Student: A lone histidine stands out among the largely nonpolar residues of this site on a DUF2507 domain-containing protein from Bacillaceae.

The target is: MVPMFAYELLRDILIPEMLGKDTDEISYWVGKHIARTFPLLSVEEISSFFKEAAWGHLELVEQNKKEMKLELTGEIVERRLLMHDEPSFRLEAGFIAEQIQSQKNIITEAHEEIAKRKKKVYFIVRWDLKDHVQGEI

The starting minibinder, 65 residues long, is: MKYTDEELDEMEEEVLKMFLKYAEENGSATKLQIEIFKAALEGIFDILKEGHPGADYIARWLRSQ

Tutor: That histidine is target H33, hydrogen-bonded to binder E42. The binder's second helix supplies most of the interface, helped by the first and third. Every structure and binding outcome here is predicted, not measured.

Student: Does F19M+S28H+T30N+E35K count as a gain in predicted binding?

Tutor: No, it is predicted to be neutral, so the start remains the working design. In helix 1, M19 reaches beyond target A6 to L9 and L10, and loop residue N30 hydrogen-bonds to the target's E52 backbone, without evident benefit.

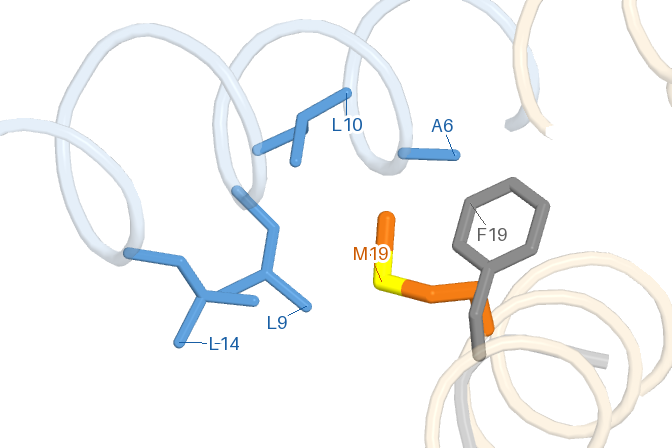
F19M is shown with the old side chain gray, the new one orange, and target A6, L9, L10 and L14 blue. In every panel, a dashed line is a polar contact in that particular model; the text counts only contacts that most of the models share.

Student: How does E35L+A40F+E42I+G54I affect recognition?

Tutor: Predicted recognition suffers badly, and no reliable binding arrangement emerges. Phenylalanine may not fit where A40 meets target I34, and isoleucine cannot keep the hydrogen bond to target H33, but neither cause is isolated.

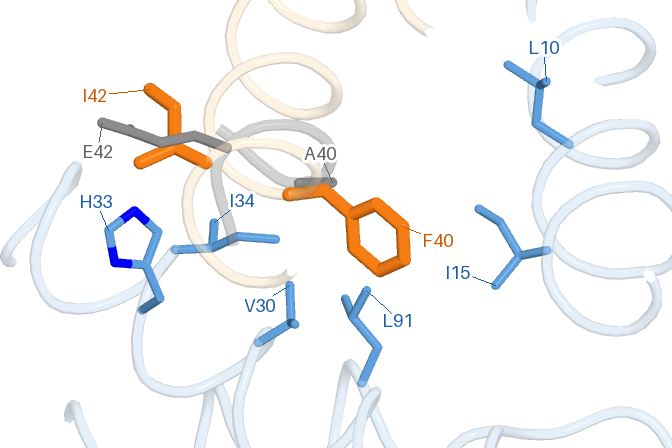
A40F and E42I are shown with target L10, V30, H33 and I34.

Student: Is Q33Y+E35F+Y57I+W61L bad news for binding?

Tutor: Yes, very bad in the prediction. Y33 adds a hydrogen bond to the target's A53 backbone, but L61 only grazes target L14, where tryptophan rests, and binder I36 loses target I34. The lost packing may outweigh the new bond.

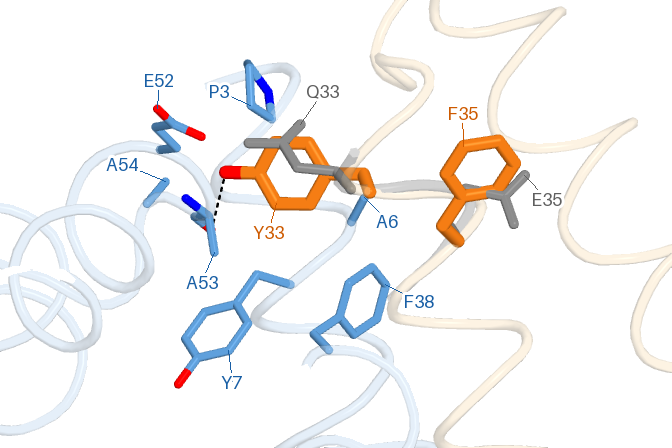
Q33Y and E35F appear with target P3, F38, A53 and A54.

Student: Is E35I+D46V+I58Y predicted to bind weaker than the working design, or stronger?

Tutor: Much weaker, by prediction. Position 35 still meets target F38, and D46 has little contact to lose. I suspect helix 3, where tyrosine gives up I58's nonpolar contact with target M18.

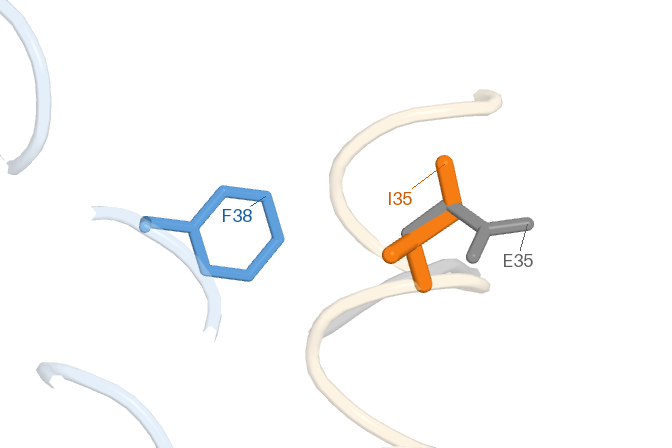
E35I appears with target F38.

Student: Should I47L+H52I+G54Y+W61E be considered a gain?

Tutor: No, it is predicted to lose heavily. The binder shifts, and although Y54 finds target L19 and I26, I52 abandons the histidine's contacts with target D22 and I26. Charged E61 also loses the tryptophan's hold on target L14.

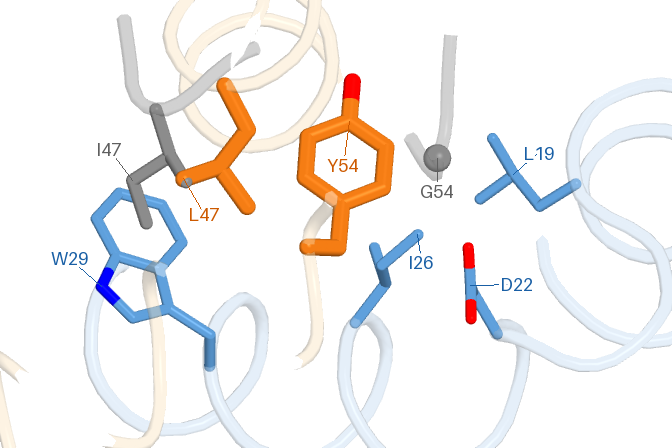
G54Y and I47L are shown with target L19, D22, I26 and W29, with the old binder overlaid on the new pose.

Student: What does N26H+S28G+L32F do to recognition?

Tutor: Recognition is expected to improve, and this becomes the working design. L32 touches target F38 and E52, whereas F32 also reaches F49 and A53, plausibly filling an aromatic patch better. Loop residue H26 settles against target F5, and helix 1 gains contacts too, so the credit may be shared.

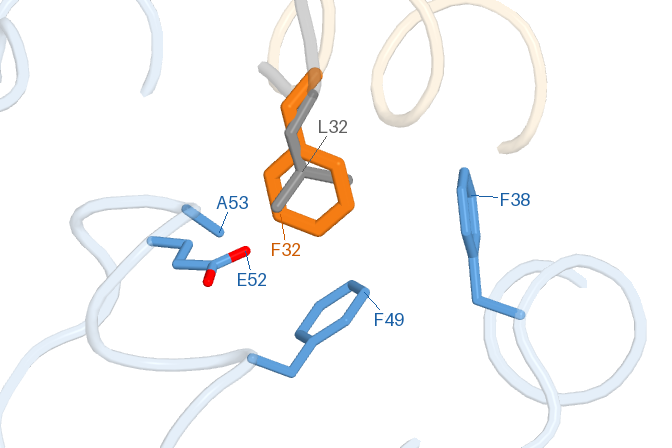
L32F is shown with target F38, F49, E52 and A53.

Student: Does H26N+F32L+H52P spell trouble?

Tutor: Yes, predicted binding falls sharply. The two reversions give up their contacts with target F5, F49 and A53, while proline removes the histidine's hydrogen bond to target D22 and its packing against I26.

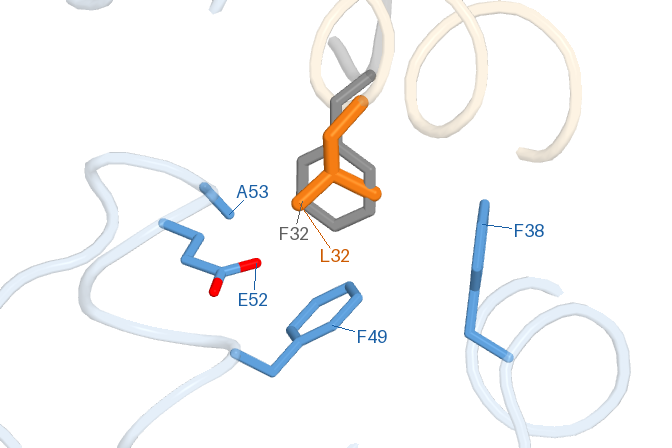
F32L is shown with target F38, F49, E52 and A53.

Student: Is A40Y+I44M+I47Y+I58Y expected to be weaker or stronger?

Tutor: Far weaker, as modelled. A40 sits against target L10 and I34; tyrosine also reaches R11, I15, V30 and L91. Yet the binder shifts and helix 1 loses contacts, suggesting that the added bulk pushes it out of place.

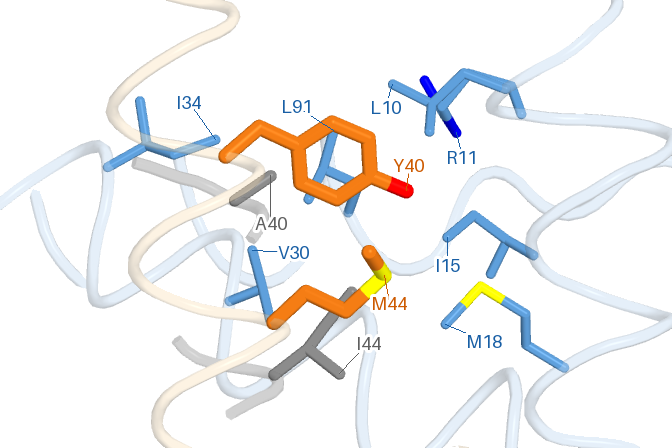
A40Y and I44M appear with target L10, I15, M18, V30 and I34.

Student: Does F19W+G27V+E35M gain predicted binding?

Tutor: No, it loses modelled binding. The larger ring at 19 trades target A6 and L9 for L10 and M18. V27 meets target F5 while H26 loses it, so the new contacts may displace better ones.

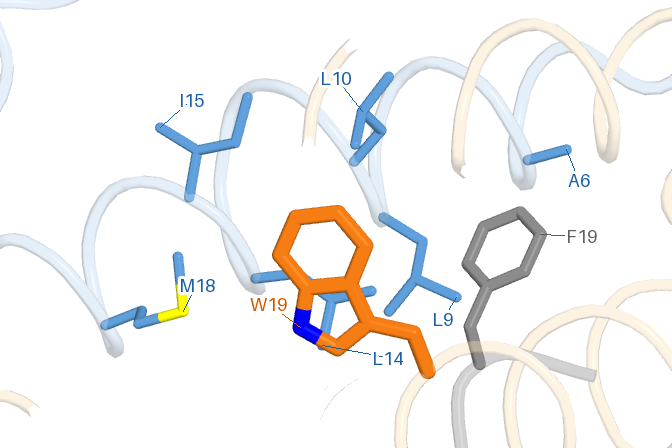
F19W appears with target A6, L9, L10, L14 and M18.

Student: How does recognition fare with F19W+F32I+Q33K+A39L?

Tutor: It suffers greatly in the prediction, and the binder moves. I32 lacks the ring's reach to target F49 and A53, K33 loses glutamine's hydrogen bond to the target's P3 backbone, and W19 leaves target L9 and L14.

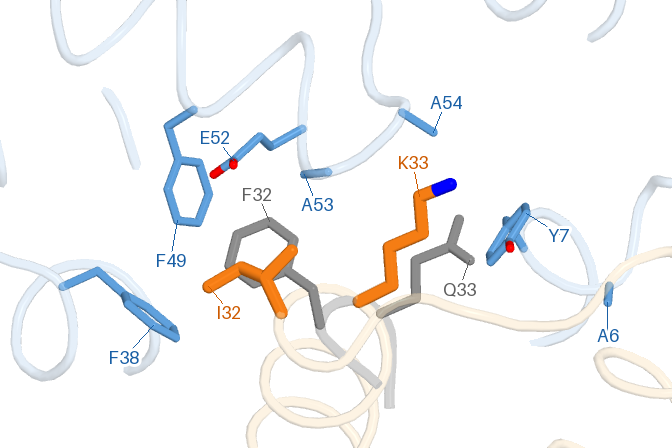
F32I and Q33K are shown with target Y7, F38, F49, E52 and A53.

Student: Is H26Y+E35R+I47L bad news?

Tutor: Neither good nor bad, as computed, so the working design stays. Tyrosine keeps a ring against target F5, and leucine keeps nonpolar contact with target I26 and W29. Binder H52 loses its hydrogen bond to target D22, while W61 gains one to target E17.

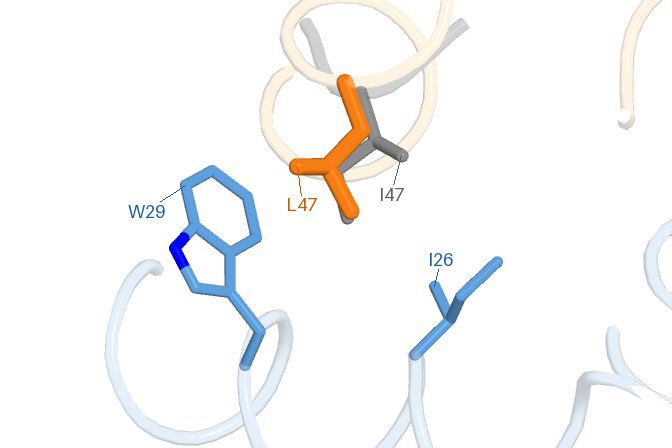
I47L is shown with target I26 and W29.

Student: Would Q33E+E42L+D46L weaken predicted binding or strengthen it?

Tutor: Weaken it greatly, the prediction says. E33 loses the bond to the target's P3 backbone, presumably because glutamate lacks glutamine's donor group. L42 still touches target H33 but cannot hydrogen-bond, and L46's new packing against target W29 apparently fails to compensate.

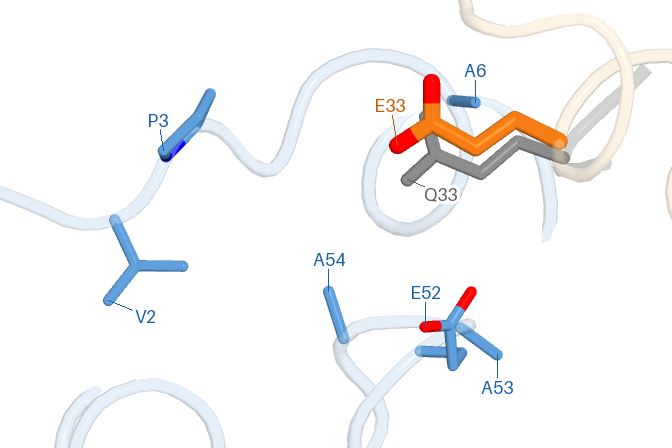
Q33E appears with target P3, A6, E52 and A53.

Student: Is F32V+G43I+Y57R a gain-of-binding design?

Tutor: No, a loss is predicted. Valine only brushes the aromatic patch. I43 meets target V30 and H33 but may crowd its neighbours, since binder A40 and E42 lose packing. R57 trades target L19 for backbone bonds to P16 and E17.

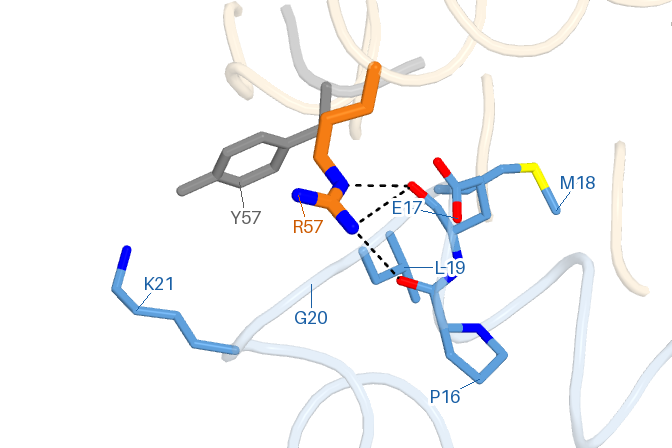
Y57R appears with target P16, E17, M18 and L19.

Student: What is the effect of F19Y+Y22L+E35R+I36V on recognition?

Tutor: Predicted recognition looks essentially the same. Y19 and L22 preserve the old contacts around target L9, and R35 leans on target F38. The shorter V36 keeps target F38 and F49 but loses I34 and A53.

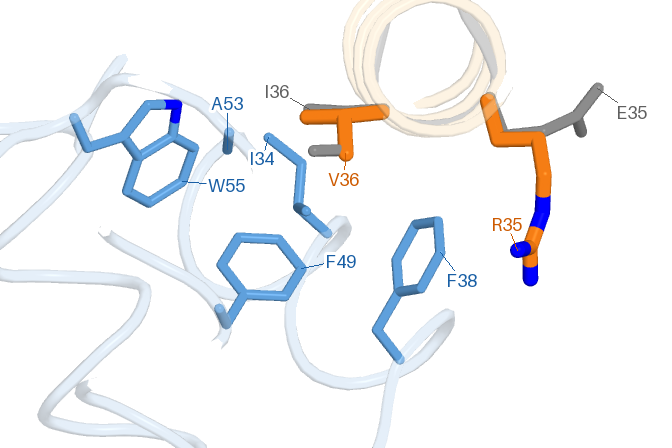
I36V and E35R are shown with target I34, F38, F49 and A53.

Student: Is F19Y+Y22L+I36V, without the arginine, harmful?

Tutor: No, it is also predicted to be neutral, and neither version is kept. These three residues make the same contacts as with R35, so the arginine appears to add little.

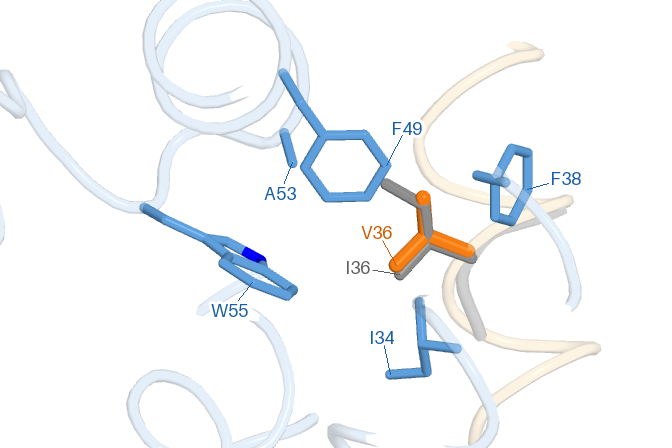
I36V is shown with target I34, F38, F49 and A53.

Student: Is E42Y+G43S+I58L expected to come out weaker or stronger?

Tutor: Weaker, by prediction. S43 gains packing against target W29, V30 and H33, and L58 adds target L14. However, Y42 loses target H33 and helix 1 sheds contacts, which may matter more.

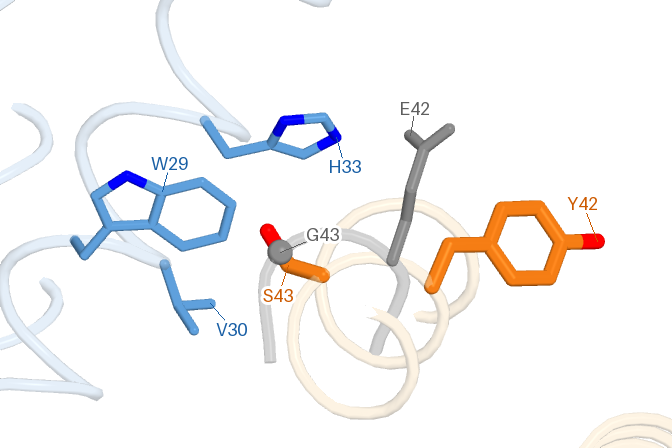
G43S and E42Y appear with target W29, V30 and H33.

Student: Should M18I+A23S+F37T+Y57N count as a gain?

Tutor: Yes, it gains predicted binding and becomes the working design. N57 replaces tyrosine's packing against target L19 with a hydrogen bond to the target's M18 backbone, a natural role for a small amide. T37 keeps target L10 but drops L14, while I18 and S23 only skim the surface. No single mutation can be credited.

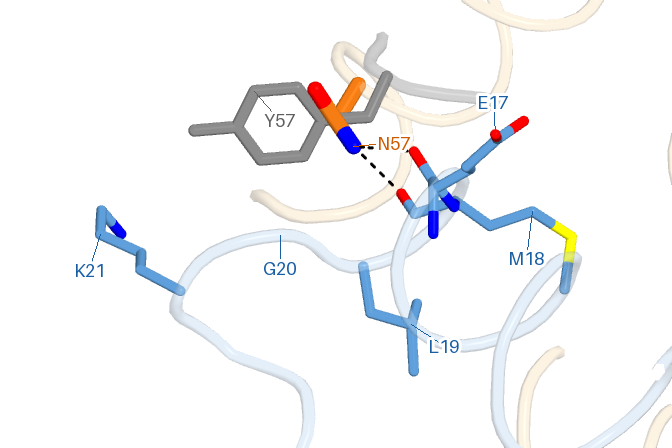
Y57N appears with target E17, M18, L19 and G20.

Student: How does I36E+G54A+N57F+I58P change recognition?

Tutor: Predicted recognition suffers severely, with no trustworthy complex to inspect. Plausibly, glutamate puts charge where I36 meets target I34, F38 and F49, phenylalanine forfeits N57's hydrogen bond, and proline disrupts helix 3.

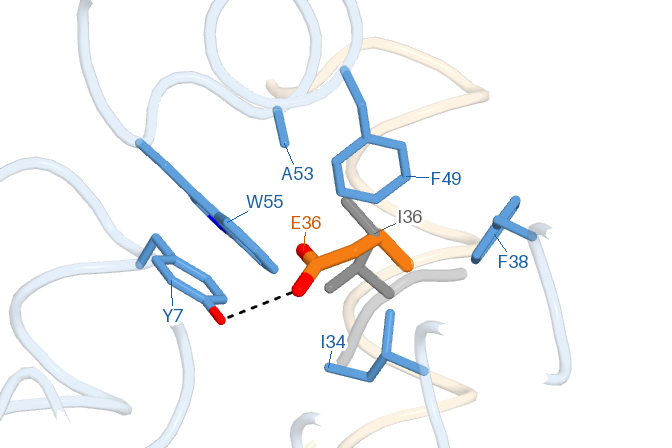
I36E is shown with target I34, F38, F49 and A53.

Student: Which design is best overall?

Tutor: The one carrying N26H+S28G+L32F and M18I+A23S+F37T+Y57N. Its interface is confidently modelled, and it is predicted to bind far better than the start.

Its sequence is: MKYTDEELDEMEEEVLKIFLKYSEEHGGATKFQIEITKAALEGIFDILKEGHPGADNIARWLRSQ

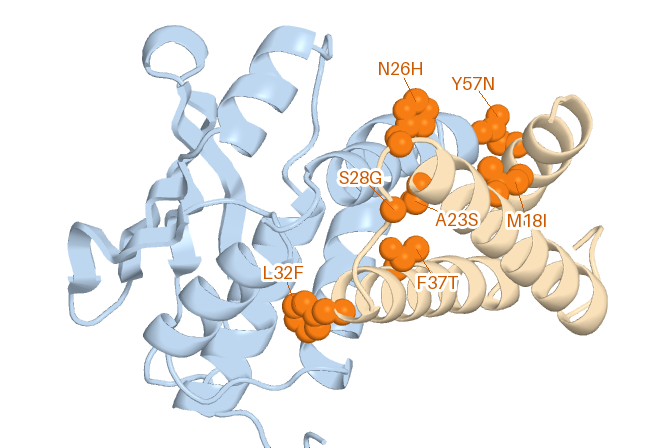
The whole final complex shows the target pale blue, the binder pale orange, and side chains that differ from the start as orange spheres.

Student: What does this target want from a binder?

Tutor: The predictions favor a nonpolar core on helix 2: phenylalanine at 32 and isoleucine or valine at 36 against target F38 and F49, small residues at 40 and 43, and aliphatic ones at 44 and 47. Around it, they favor rings at 19 and 26 against the target's first helix, with binder I58 and W61 covering target M18 and L14.

The preferred hydrogen bonds run from binder Q33 and N57 to the target backbone and from E42 to target H33, while position 35 tolerates either charge. Since the mutations come in groups, the warnings are inferences: avoid shrinking 32, adding bulk at 40, charging 36, placing tryptophan at 19 or tyrosine or proline at 58, and replacing Q33, E42, H52 or W61.